# Side-chain changes in a minibinder for RecO

The target is the DNA repair protein RecO from Sphingomonadales.

Target sequence: MQLTDTALILSALPHGETGAVVRVLTADHGLRAGFVAGGRGRTLRPVLQPGNRVAVSLRGRAASQLPSMTLELLQSRALLAFDPTSAAALDWLTRLTAATLPEADAHPALFTALDGVLNAMDGPIAGWAMGIPRYELLLLTELGFGLDLTTCALTGVREGLAFVSPNSGRAVSAAAVAGTDYRDKLLPLPAFLLTGGSATTDQLGAALRLTAHFLPRLPGLPDQKMRERVLRDLASGG

Starting binder, 74 residues: HSERYRRAMKFAQKILEKFIKLKNEEQKEEIKKELRELWKLHPEVGEKNIKFFREMNDDFEEELKELLEELRGQ

Here is the predicted structure of the unmutated complex.
Amino acid sequence: MQLTDTALILSALPHGETGAVVRVLTADHGLRAGFVAGGRGRTLRPVLQPGNRVAVSLRGRAASQLPSMTLELLQSRALLAFDPTSAAALDWLTRLTAATLPEADAHPALFTALDGVLNAMDGPIAGWAMGIPRYELLLLTELGFGLDLTTCALTGVREGLAFVSPNSGRAVSAAAVAGTDYRDKLLPLPAFLLTGGSATTDQLGAALRLTAHFLPRLPGLPDQKMRERVLRDLASGG
Amino acid sequence: HSERYRRAMKFAQKILEKFIKLKNEEQKEEIKKELRELWKLHPEVGEKNIKFFREMNDDFEEELKELLEELRGQ
């Protein structure tokens, strides 16, 4: 197997005396793991930090063997870890991806979304925090554990979708439940999750609660301590 | 985060780029000089940068430990 791509570092774990097993999200070839010779040495240790964008080459003779990986740094994001909130978000998003995404299947939308959130983290939290529930929703959808947000489960309309059933994950229009007690049993669906754009503090909170409800459906979901840290920091800032 | 913090983070990024390319003792001395300048601009960012570099390069770790102790004593 021989492959080259742009990728984001998700994790680097010790292997042998001086090497590392590195997991990356590639732009066009999905999640990949490889052995990096000297990956814990002084030359490569700063390159292998989570969030960094790299050019990767994978080389291996047998599909069942861990390929050899070489890397060239394209963009360092190591300094995101200097701010505790950005560090927590970076840790959460990279660990979530590495723990839940199966190898090999292409996920270019996830690459674009993750790269975009990490790019925005140079700025204020208000400008990037909405990327967290959007990434989580995309991950759920790409893995087949997603919500069905295309039409209202009760009426079939495509417009005015404002809620999600916590049981089924299907969208429900505001009109279909207006004035009913059933509305109180539904999770709010903020519009920015469907159409993009900005989010108010209340909308962001609702989005984070919505995705938190569905995240446990993912096999291998990691602990959420760093996600909780980001949420606490959002509440304090806001 | 203040404008001073944002300036310090941009400076820290430039130092990091030099650190990643570090090959010799002359470059170590230049990096230490720039870390002293960063510390003057923003001690908290400077401290974090030095600690990060100590974690990343075993051959530079002891010199950076000494630098950190020097700067904390000012």

All structures and outcomes here are computed predictions, and none has been tested experimentally.

## Around RecO's Arg45 and Pro46

The first variant combined M9G, F19M and M56F. The binder's Met9 lay against RecO's Leu79 and Phe82, Phe19 grazed RecO's Pro46, and Met56 rested on RecO's Arg45, Pro46 and Gln49. In predicted binding, this was a large step backward from the starting design. No reliable pose emerged. Glycine removes a packing side chain and can destabilize a helix, which may have contributed.

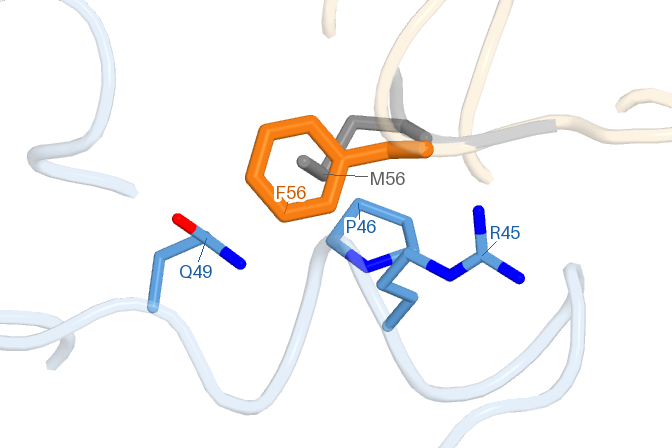
M56F, overlaid on the earlier pose, by RecO's Arg45, Pro46 and Gln49, with the old side chain gray, the new one orange and target residues blue. Here and below, any dashes link polar atoms that lie close in one sampled model; the text follows the consensus of the predictions, so the two can differ.

Next came L16R, E55Q and M56E. The binder's Leu16 touched RecO's Leu79, Glu55 made a backbone hydrogen bond with RecO's Arg45, and Met56 sat alongside. Together, the substitutions were predicted to weaken the interaction greatly. The binder could not be placed with confidence, perhaps because charges had replaced hydrophobic packing groups.

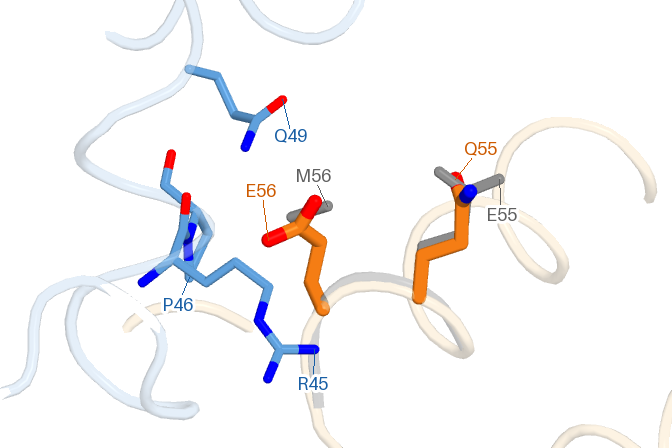
M56E and E55Q, overlaid on the earlier pose, near RecO's Arg45, Pro46 and Gln49.

F19I, V45I and D59E altered the binder's Phe19 and Val45, which brushed RecO's Pro46 and Phe82 respectively, and Asp59, which formed a salt bridge with RecO's Arg42. Predicted affinity fell sharply, and the pose was uncertain. Glutamate keeps the charge but reaches farther, so geometry may matter here, though either isoleucine could also be responsible.

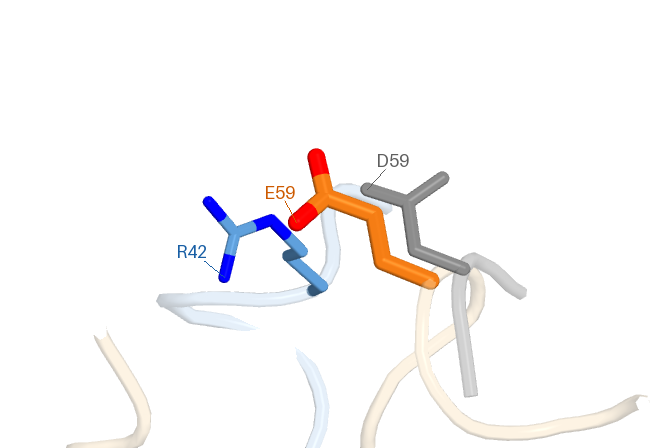
D59E, overlaid on the earlier pose, beside RecO's Arg42.

## The Phe82 patch and the interface edges

N49D and F52L changed two residues of the binder's third helix that contacted RecO's Phe82; Phe52 also reached RecO's Gln49 and Ala78. Modeling suggested that the binder lost much of its affinity. No convincing complex formed. A charge beside an aromatic face and a smaller side chain at 52 could both have hurt packing.

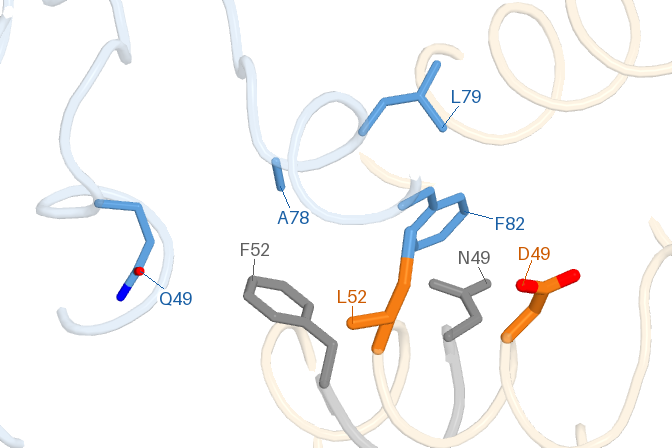
F52L and N49D with RecO's Gln49, Ala78, Leu79 and Phe82.

Y5M and L22F involved the binder's Tyr5 and loop residue Leu22, which only skimmed RecO's Asp83 and Arg42, respectively. The predicted effect on binding was strongly negative, with no dependable pose. Such faint original contacts do not explain the loss.

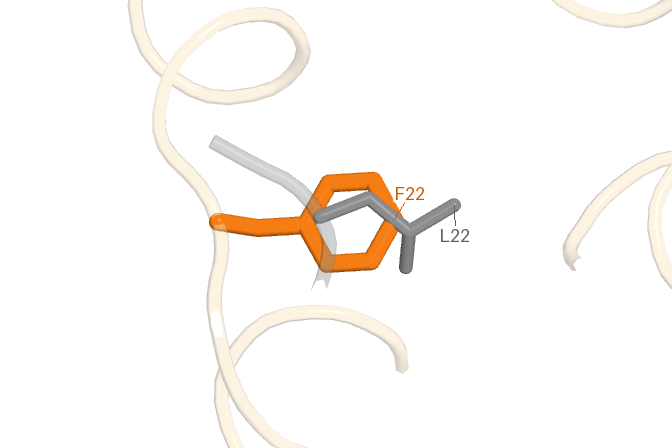
L22F, with no target residue close enough to be drawn.

In K23E, R54M and E55R, only the binder's Glu55 had a steady partner, through its backbone hydrogen bond with RecO's Arg45. The combination was a predicted gain for binding and became the incumbent. Arg55 kept that bond despite the reversed charge, while Glu23 and Met54 made no lasting target contact. These contacts leave the gain unexplained.

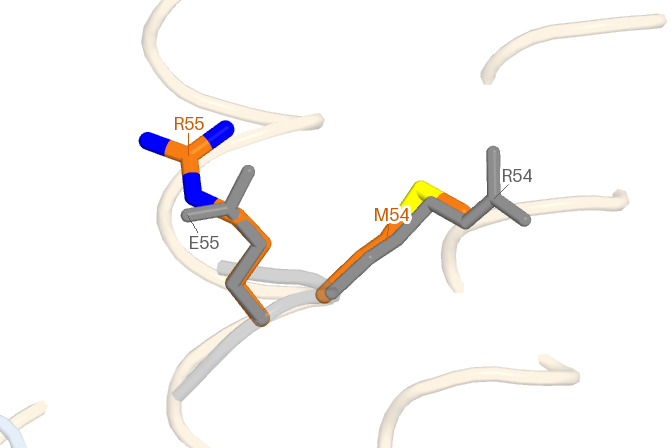
E55R and R54M, with no target residue near enough to be drawn.

## Between RecO's Arg42 and Leu79

Built on that incumbent, the next variant carried R6F, L22A and M56E. The binder's Arg6 grazed RecO's Pro124, Leu22 now had a backbone hydrogen bond with RecO's Arg42, and Met56 still covered RecO's Arg45, Pro46 and Gln49. In modeled binding, this fell far behind the incumbent, without a trustworthy pose. Glutamate at 56 might seem a good partner for RecO's Arg45, but it probably replaces methionine's nonpolar surface poorly.

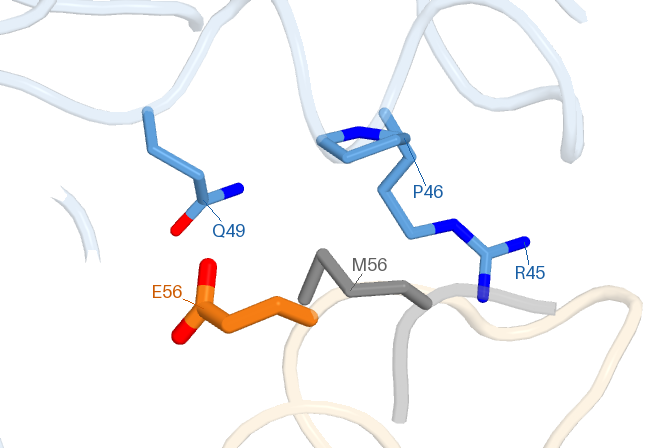
M56E, overlaid on the earlier pose, against RecO's Arg45, Pro46 and Gln49.

I20M, F52V and D58R followed. The binder's Ile20 nestled against RecO's Pro46 and Leu73, Phe52 met RecO's Ala78 and Phe82, and Asp58 formed a salt bridge with RecO's Arg45. The set was predicted to weaken the interaction severely. Its placement was unresolved. Valine likely left a gap, and Arg58 may have repelled the target's arginine.

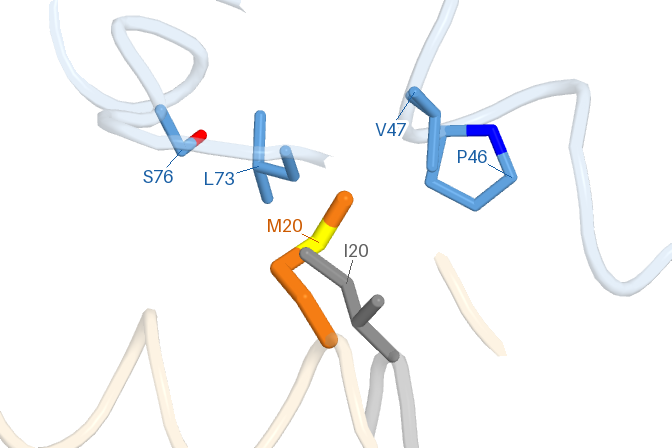
I20M near RecO's Pro46, Val47, Leu73 and Ser76.

Q13L, L16R and I20V ran along the binder's first helix. Gln13 hydrogen-bonded to the backbone of RecO's Ser76 and, like Leu16, touched RecO's Leu79; Ile20 met RecO's Pro46 and Leu73. Computed affinity dropped steeply, and no clear pose was found. Plausible costs include a lost hydrogen bond, a charge against leucine and reduced bulk at 20.

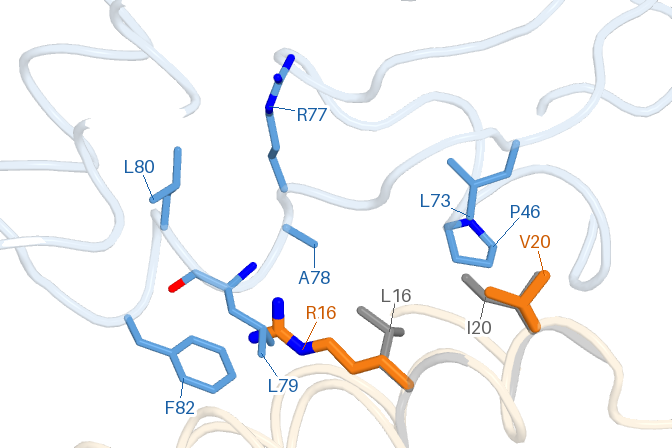
I20V and L16R, overlaid on the earlier pose, near RecO's Pro46, Leu73, Leu79 and Phe82.

Q13F, L16V and K48E revisited the binder's two contacts with RecO's Leu79 and added Lys48, which lay on RecO's Phe82 and hydrogen-bonded to its backbone. Modeling indicated a large loss of affinity. Phe13 leaned on RecO's Ser76 and Val16 just reached it, while Glu48 stayed against RecO's Phe82. The hydrogen bonds from 13 and 48 were gone, as was packing on RecO's Leu79 from 13 and 16, which together probably explains the decline.

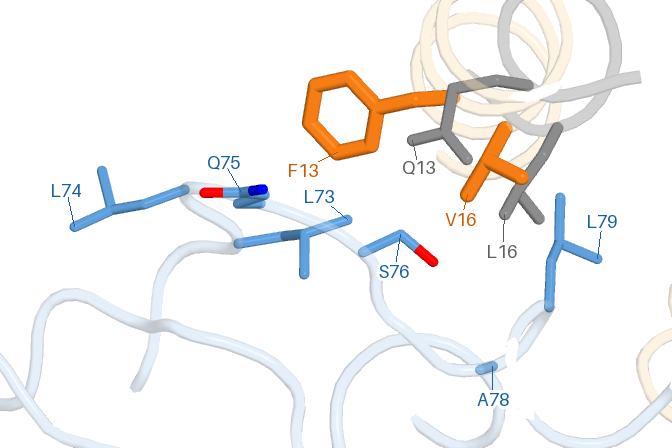
Q13F and L16V beside RecO's Leu73, Ser76, Ala78 and Leu79.

M56Y and N57S replaced the binder's Met56, over RecO's Arg45, Pro46 and Gln49, and Asn57, a loop residue touching RecO's Arg42. The modeled effect on binding was heavily negative. The pose was again doubtful. Like phenylalanine earlier, tyrosine may be too bulky and rigid here, although neither was tried alone.

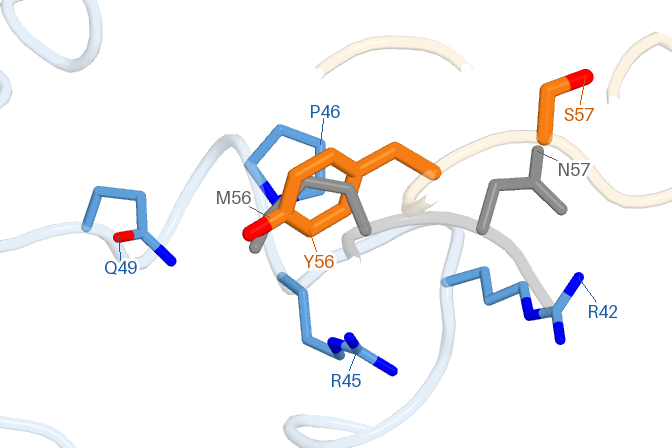
M56Y and N57S with RecO's Arg42, Arg45, Pro46 and Gln49.

L22I, F52L and D58Y affected the binder's backbone link to RecO's Arg42, its packing on RecO's Ala78 and Phe82, and its salt bridge with RecO's Arg45, respectively. This was a major predicted loss for binding, leaving no credible pose. Every variant that shrank the binder's Phe52 fared badly, suggesting that its ring matters, but each carried other substitutions.

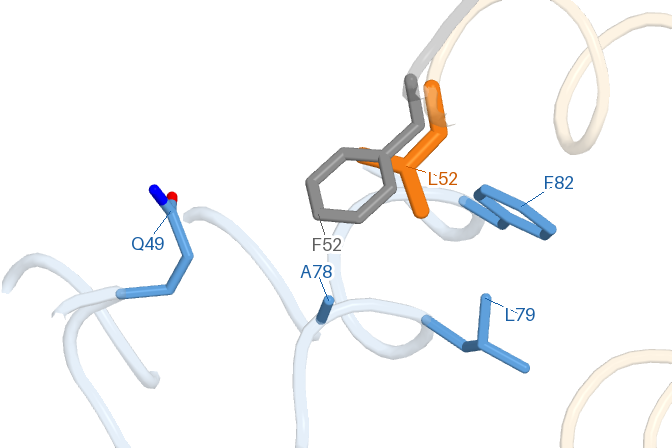
F52L facing RecO's Gln49, Ala78, Leu79 and Phe82.

## Around RecO's Phe82 and Asp83

E25D and N49L paired the binder's Glu25, which had no stable target contact, with Asn49, which lay against RecO's Phe82. In predicted binding, the pair improved on the incumbent and replaced it. Leu49 kept the contact, and Asp25 gained none. Leucine probably suits the aromatic ring better than a polar amide does, though Asp25 may have helped indirectly.

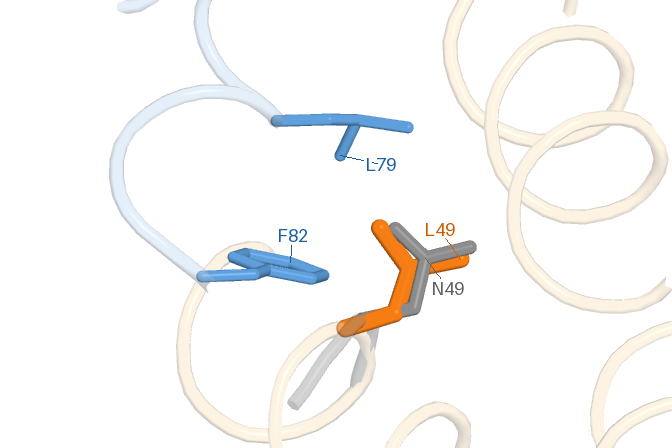
N49L beside RecO's Leu79 and Phe82.

Y5W, E23Q and L35I came next. The binder's Tyr5 lightly touched RecO's Phe82 and Asp83, while Glu23 and Leu35 had no consistent target partner. The substitutions were predicted to strengthen the interaction, and all were carried forward. Trp5 packed against both target residues, and the binder's unchanged Val45 settled onto RecO's Phe82. Gln23 and Ile35 formed no steady contacts. Tryptophan's broader ring is the likeliest contributor, but it was not isolated.

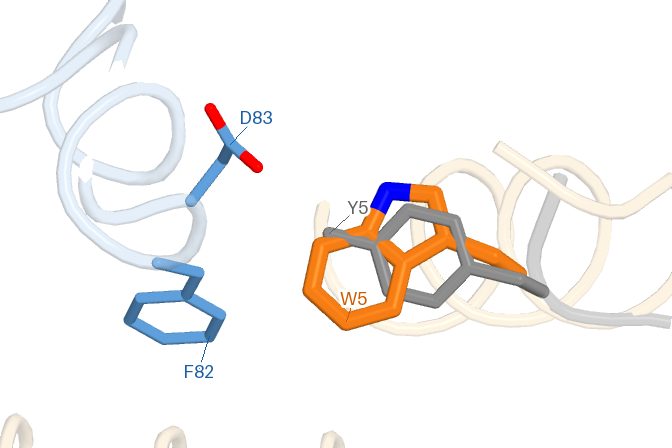
Y5W next to RecO's Phe82 and Asp83.

R6K, K48L and D58N changed the binder's Arg6, now without a steady contact, Lys48, hydrogen-bonded to the backbone of RecO's Phe82, and Asp58, salt-bridged to RecO's Arg45. Predicted affinity stayed about level, so the incumbent remained. Lys6 found no partner, Leu48 packed on RecO's Phe82 without the hydrogen bond, and Asn58 only brushed RecO's Arg45. Either those polar bonds contributed little, or leucine's packing offset their loss.

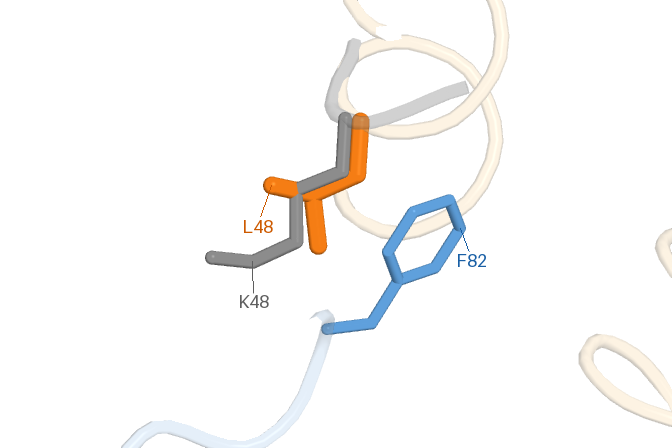
K48L against RecO's Phe82.

## The whole interface

The best design carried Y5W, K23Q, E25D, L35I, N49L, R54M and E55R. It was predicted to bind far better than the starting design, with a confidently modeled interface.

Best design: HSERWRRAMKFAQKILEKFIKLQNDEQKEEIKKEIRELWKLHPEVGEKLIKFFMRMNDDFEEELKELLEELRGQ

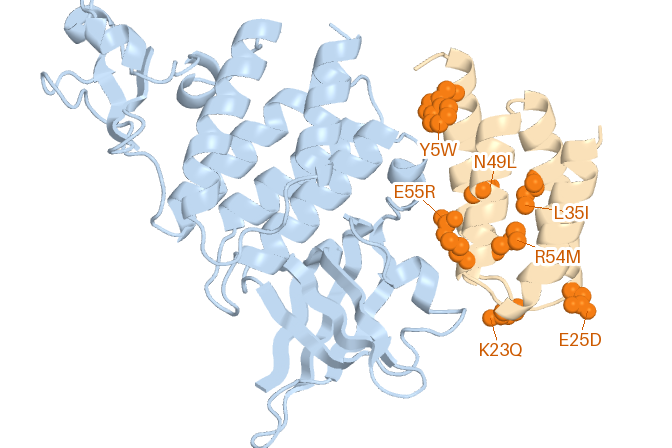
The final complex, with RecO pale blue, the binder pale orange and side chains that differ from the start as orange spheres.

The predictions favor a hydrophobic cluster around RecO's Leu79 and Phe82, supplied by the binder's Trp5, Met9, Leu16, Val45, Leu49 and Phe52. Large aromatics appear to suit positions 5 and 52, and leucine suits 49. Around RecO's Pro46, they favor keeping the binder's branched Ile20 and flexible Met56.

Polar contacts border this core. The binder's Gln13 bonds to the backbone of RecO's Ser76, His1 to RecO's Asp83, and Asp59 to RecO's Arg42. The binder's Lys48 and Asp58 seem more negotiable, since leucine and asparagine were tolerated together.

The models argue against charges at binder positions 16, 49 and 56, smaller side chains at 9, 16, 20 and 52, aromatics at 56, and replacing Leu22. Because substitutions always came in groups, these preferences remain inferences about individual positions.